Shaping a nanobody against an S4 domain

The site posed a problem of mixed chemistry: a binder had to cover a patch of methionines and other nonpolar side chains while accommodating the lysines, arginine and glutamates around it. The target was an RNA-binding S4 domain-containing protein from Thermotogales.

Target sequence: MRIDKFLKLSGLIKRRKVSQEMIKAKMVKRNGITLKAGSRISEGDVLEIEFYNKRLKIRVKNLDPKKPEYEVLEETRVWSDSP

Starting nanobody: QVQLQESGGGLVQAGGSLTLSCAVSGLTGRIFTAGWFRQAPGKEREFVAAIYWYSGDTYYTDSVKGRFTISRDNAKNTVFLQMNSLKPEDTAVYYCAAVRGPYDGDPYEEEAYAYWGQGTQVTVSS

A model of the two together, with the target as the first chain:
């Protein structure tokens, strides 16, 4: 499954456009390596994802075509910006 | 401290052009979305244009399509609004807005933006 599709279908990101923008901004890594547009992920992958207010480390549990699942391994608040 | 500094406003005749600039300083991290909003006297502030920083993809309110162009300069952390074919109804205070990313908000909505400029007046005479 492509990383941008996974982020949207898993519910980590509501809009696929935002998923694509964050990948282009180098905010998604696997094993310390920045993922690219079109990168594919596998079950068991550990991803580090940077949001505007937090960093998540997740494990890919499954790649169900309609609702892929993940488990949060670690969450670190980076700073507390609004909105 | 994050600051958004607008410039380029002023008085212009109908049919004229202006370029607004907005320099973003003090931001820890990168701009994810930047936009322009405007408020005419006695009206609510309304969306004008937005840009996703990394792709360069743009969005416009219908009344400015084909006349206004939003762009950015990544090296200067600056967003621009090129306003052509100006009309008296474009008269407003124009506000720059930005958010660091990634932020999963609607670029048309004020709530999607964390940082706002003080505004610059644009006046279009008949």
């Amino acid at each position: 499954m492509r990383i941008d599709k996974f982020l949207k279908l898993s519910g980590l990101i509501k809009r696929r456009k935002v998923s694509q923008e964050m990948i282009k901004a180098k905010m998604v890594k696997r094993n310390g390596i920045t993922l690219k547009a079109g990168s594919r992920i596998s079950e068991g992958d550990v991803l580090e994802i940077e949001f505007y207010n937090k960093r998540l480390k997740i494990r890919v549990k499954n790649l169900d075509p309609k609702k892929p699942e993940y488990e949060v391994l670690e969450e670190t608040r980076v700073w507390s910006d609004s909105p | 401290q994050v600051q958004l500094q607008e410039s380029g406003g002023g008085l212009v005749q109908a049919g004229g052009s202006l370029t607004l600039s907005c320099a973003v300083s003090g931001l820890t991290g990168r701009i994810f979305t930047a936009g322009w909003f405007r408020q005419a006297p006695g009206k609510e502030r309304e969306f004008v244009a937005a840009i996703y920083w990394y792709s360069g993809d743009t969005y416009y309110t219908d009344s400015v399509k084909g006349r206004f162009t939003i762009s950015r300069d990544n090296a200067k952390n600056t967003v621009f609004l090129q306003m052509n074919s100006l009309k008296p109804e474009d008269t407003a205070v124009y506000y720059c807005a930005a958010v660091r990313g990634p932020y999963d908000g609607d670029p048309y909505e004020e709530e999607a933006y964390a940082y706002w400029g003080q505004g610059t007046q644009v006046t279009v005479s008949s």

All structures were computed, and every statement about binding was a prediction from a modelled interface, not a measurement. Numbering ran sequentially along each chain, without an antibody scheme. Each mutant was built on and compared with the incumbent, the best design so far.

The first mutant combined Y to R at position 52, V to W at position 99 and R to Y at position 100. Binder Y52, in the CDR2 loop, had rested against target K17 and E21. In CDR3, V99 had no steady partner, while R100 lay against target Y52, W79 and D81. Predicted affinity decreased sharply. No reliable pose emerged, and the loss could not be assigned to any one edit.

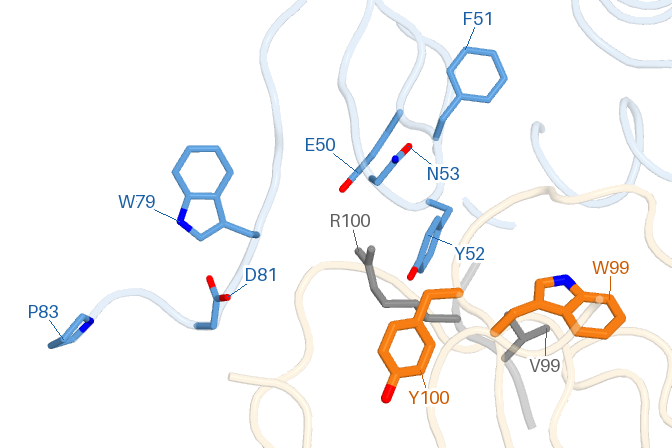
R to Y at position 100 and V to W at position 99 near target Y52, W79 and D81, with old side chains gray, new ones orange and target residues blue. These views use one predicted model apiece and draw its polar contacts as dashes; the text goes by what most predictions agree on, which may be fewer bonds.

Next came Y to N at position 54, where the CDR2 tyrosine had covered target K24 and A25. The modelled interaction got weaker. Asparagine kept those neighbours and added hydrogen bonds to target E21, which suggested that polar contacts did not repay the loss of the ring's broad surface.

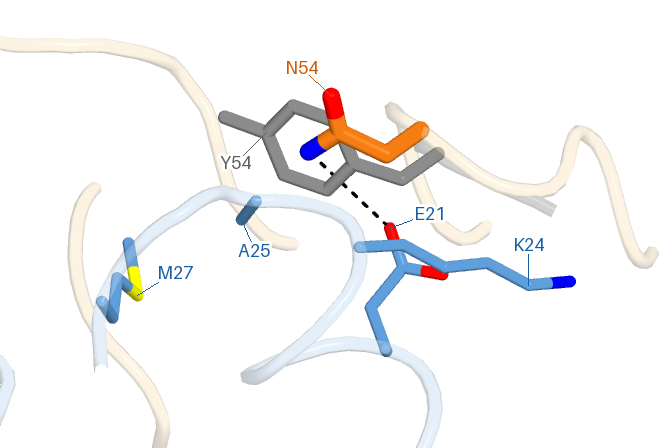
Y to N at position 54, with target E21, K24 and A25.

A CDR3 mutant carried R to F at position 100, P to Y at position 102 and Y to K at position 115. R100 had touched target Y52, W79 and D81, and Y115 had hydrogen-bonded to that aspartate. P102 had nestled among target M22, M27, E50 and F51, its backbone bonded to that of target Y52. This was a far poorer predicted binder. It could not be placed reliably, and the edits' effects were inseparable.

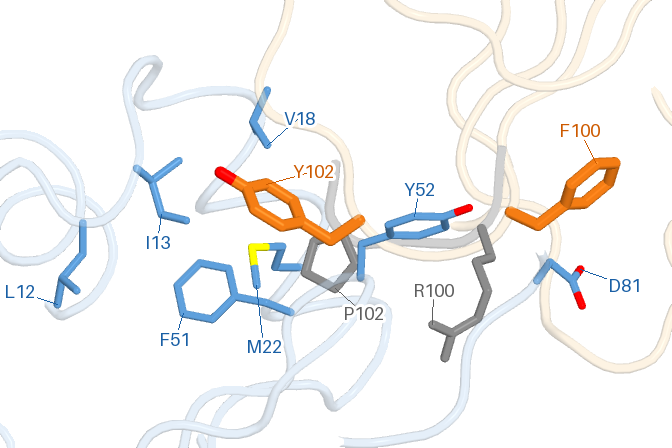
P to Y at position 102 and R to F at position 100, with target M22, F51 and Y52.

The edit S to Y at position 55 replaced a CDR2 serine that hydrogen-bonded to target E21. Predicted affinity decreased. The pose was uncertain, but a bulky ring probably could not put its hydroxyl where serine's had been.

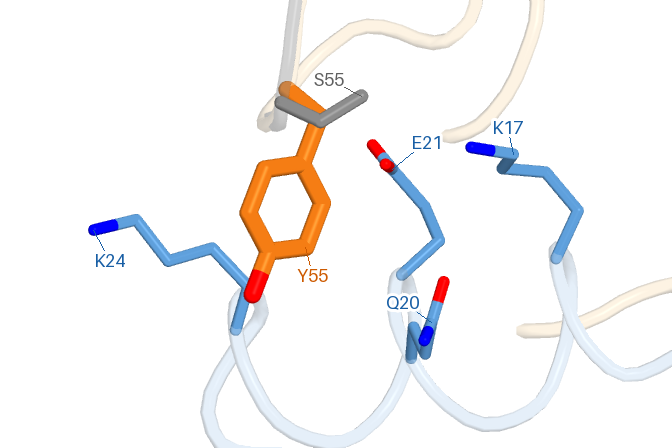
S to Y at position 55, with target Q20, E21 and K24.

Alone, P to F at position 102 changed the residue seated against target M22, M27, E50 and F51. The modelled interface deteriorated greatly. No dependable arrangement was found, possibly because phenylalanine was too large for this hollow.

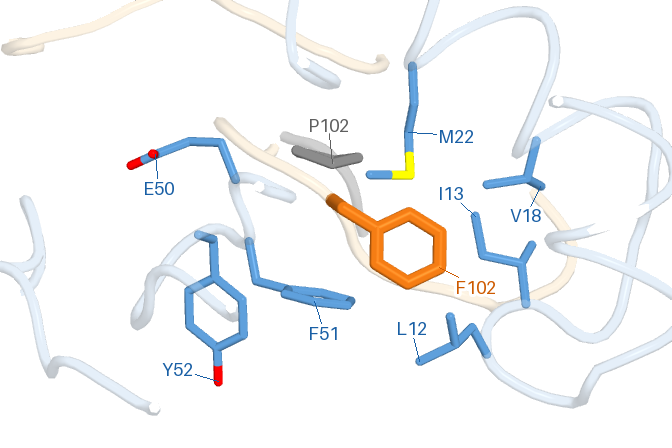
P to F at position 102, with target V18, M22 and F51.

With Y to T at position 52, a short side chain replaced the binder ring lying against target K17 and E21. The modelled interaction got much weaker, and the pose became doubtful. Threonine presumably could not cover the nonpolar stems of those charged residues.

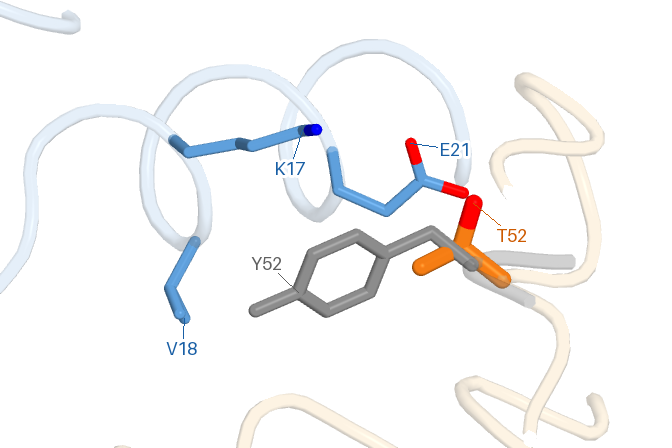
Y to T at position 52, with target K17, V18 and E21.

The edit R to L at position 100 removed a charge beside target Y52, W79 and D81. Predicted affinity increased, and this mutant became the incumbent. Leucine only grazed target Y52 and S80. Elsewhere, binder Y54 gained contact with target E21 and M27, while binder D106 lost its salt bridge to target R15. The benefit may have come from the loops resettling, since leucine's own contacts did not explain it.

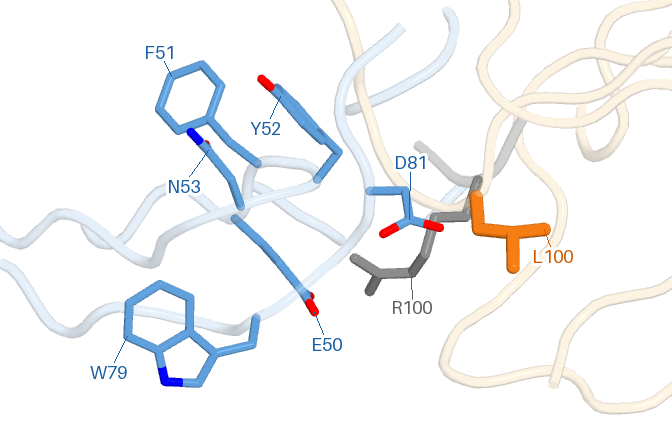
R to L at position 100, with target Y52, W79 and D81.

On that background, Y to I at position 103 replaced a CDR3 ring touching target Y52 and P83. The mutant was a much poorer predicted binder. Isoleucine still met target Y52, as binder V99 now did, but neither it nor binder A114 reached target P83. Binder Y115 also lost its hydrogen bond to the target D81 backbone, so a looser hold on the target's tail was a plausible cause.

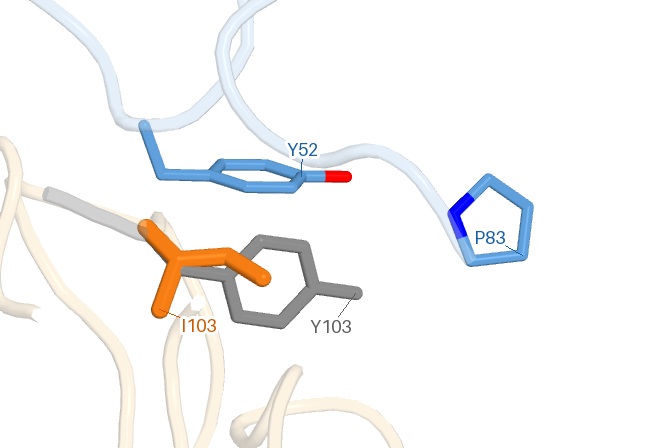
Y to I at position 103, with target Y52 and P83.

Another CDR3 mutant joined P to V at position 102, G to L at position 105 and A to M at position 114. P102 had occupied the hollow by target M22 and F51, G105 had brushed target R15 and V18, and A114 had touched target D81 and P83. The modelled interface improved greatly, and all three edits entered the incumbent.

V102 kept proline's contacts and added a backbone hydrogen bond to target E50, probably through the amide hydrogen that proline lacks. L105 remained peripheral, while M114 and binder V99 settled against target Y52. Binder R30 bonded to the target K26 backbone, and binder D106 regained its salt bridge. No edit was tested alone, so none could take the credit.

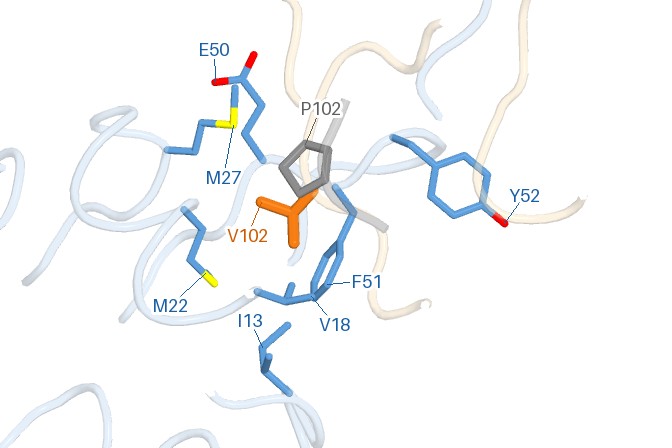
P to V at position 102, with target M22, M27, E50, F51 and Y52.

Then G to S at position 101 added a side chain where CDR3 skimmed target M27, E50, F51 and Y52. Predicted affinity decreased steeply. No trustworthy pose remained, and glycine may have been needed for a close approach or an unusual backbone bend.

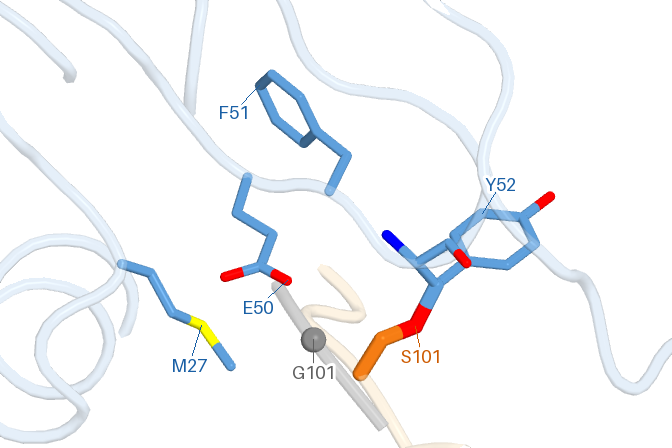
G to S at position 101, with target M27, E50, F51 and Y52.

The edit V to F at position 102 enlarged the residue held among target M22, M27, E50 and F51. The modelled interaction got far weaker. The backbone bonds survived, but the ring reached toward target I13 and V18 and no longer packed against M27 or E50, while binder F32 lost target M22. The extra bulk apparently disturbed the surrounding fit.

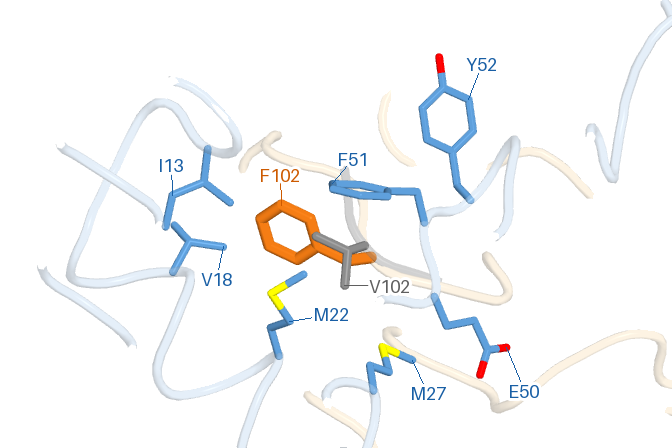
V to F at position 102, with target I13, V18, M22 and F51.

The next mutant combined F to P at position 32, S to I at position 55 and L to R at position 100. F32, in CDR1, had covered target V18, E21, M22 and M27, S55 had bonded to target E21, and L100 had grazed target Y52. The modelled interface deteriorated badly. P32 retained only target E21 and M27. I55 met target Q20 and K24 but lacked serine's side-chain hydrogen bond. Together these losses likely outweighed a new salt bridge from R100 to target E50.

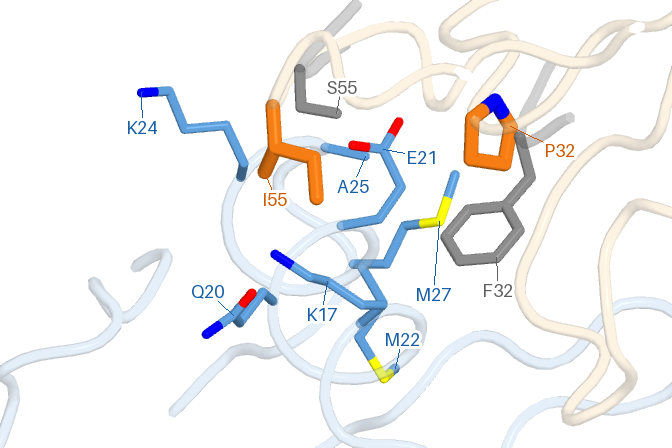
F to P at position 32 and S to I at position 55, with target Q20, E21, K24 and M27.

The edit Y to I at position 103 then recurred, with the tyrosine now touching only target Y52. This mutant was a better predicted binder and became the incumbent. Isoleucine kept the same partner, so the contacts did not explain the gain. The earlier penalty may have vanished because the ring no longer had a contact with target P83 to lose.

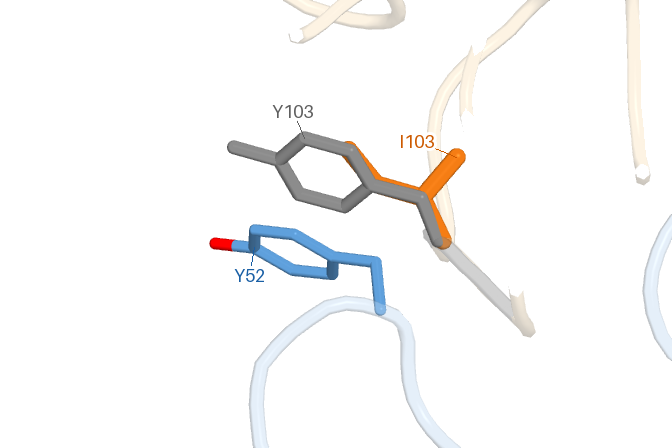
Y to I at position 103, with target Y52.

By itself, L to R at position 100 restored the starting residue where leucine lightly touched target Y52. Predicted affinity was essentially unchanged, and leucine stayed. Arginine bonded to the target W79 backbone, but binder V99 lost target Y52 and binder R30 shifted its packing from target M27 to K26. These changes may have cancelled, and leucine's earlier advantage seemed to depend on its surroundings.

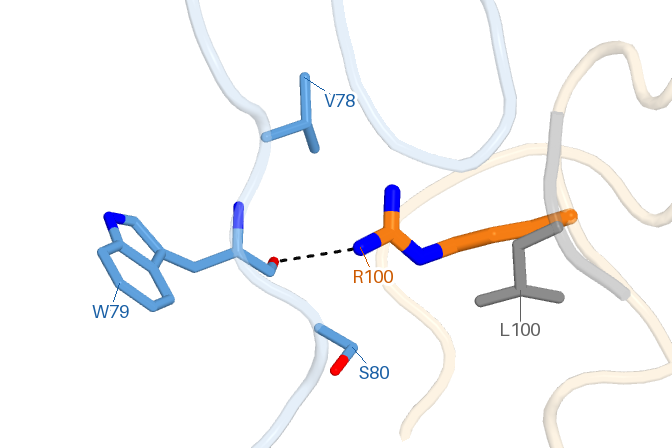
L to R at position 100, with target V78, W79 and S80.

A further mutant carried T to Q at position 28, Y to R at position 52 and G to Y at position 101. T28, in CDR1, had no stable contact by then, binder Y52 leaned on target E21, and G101 lay near target M27 and E50 through Y52. Predicted affinity decreased greatly, and the binding geometry was unresolved. This echoed the single edits at positions 52 and 101 without isolating a cause.

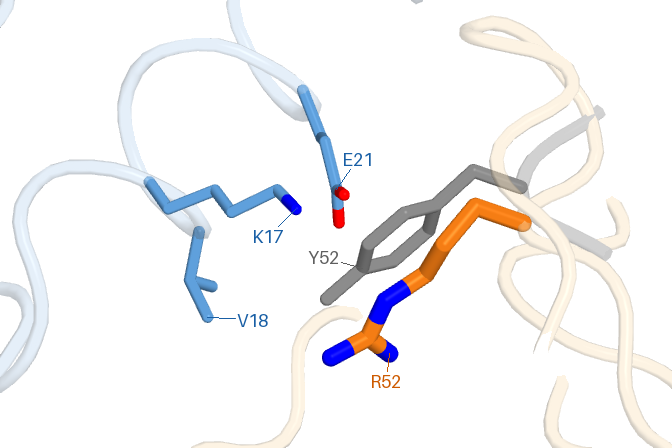
Y to R at position 52, with target K17, V18 and E21.

Another combined W to Y at position 53, S to Q at position 55 and I to L at position 103. In CDR2, S55 and the backbone of W53 had hydrogen-bonded to target E21, while I103 rested on target Y52. The result was a far poorer predicted binder with no credible pose. Disturbed bonding around target E21 was one possible reason.

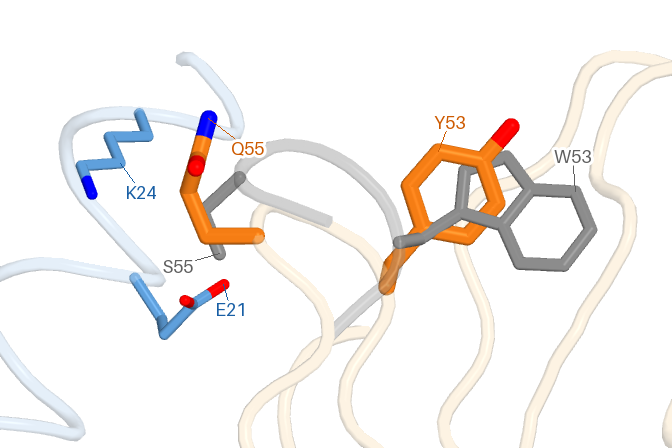
S to Q at position 55 and W to Y at position 53, with target E21 and K24.

The best design therefore carried L100, V102, I103, L105 and M114, all in CDR3. It was a far better predicted binder than the starting nanobody, and its interface was modelled with confidence.

Final sequence: QVQLQESGGGLVQAGGSLTLSCAVSGLTGRIFTAGWFRQAPGKEREFVAAIYWYSGDTYYTDSVKGRFTISRDNAKNTVFLQMNSLKPEDTAVYYCAAVLGVIDLDPYEEEAYMYWGQGTQVTVSS

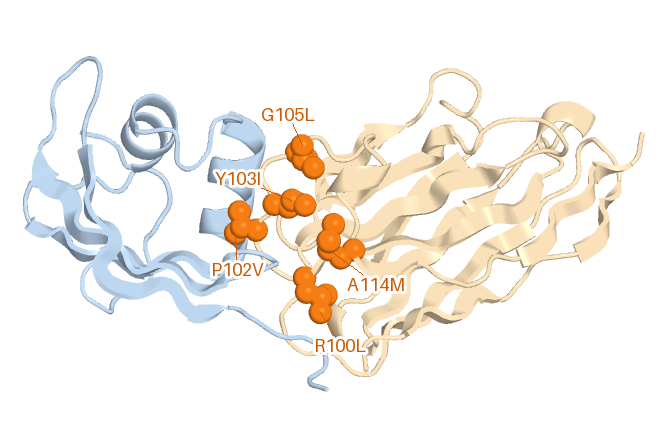
The whole final complex, with the target pale blue, the binder pale orange and side chains that differ from the start as orange spheres.

Overall, the predictions favored a CDR3 that paired its backbone with target E50 and Y52, with glycine at binder position 101 and a compact nonpolar residue at 102. Binder V99, I103 and M114 supplied nonpolar packing around target Y52. Along the target helix, the predictions favored aromatic rings at binder positions 32, 52 and 54, and a small hydrogen-bonding serine at 55 facing target E21. Acidic binder residues met the basic rim, D57 at target K17 and D104, D106 and E109 at target R15, although no edit tested them.

The predictions disfavored a ring at position 102, a side chain at 101, bulk at 55 and removal of the helix-facing aromatics. At positions 100 and 103, the preferred residue depended on the rest of the loop, so edits there were worth retesting whenever their neighbours changed.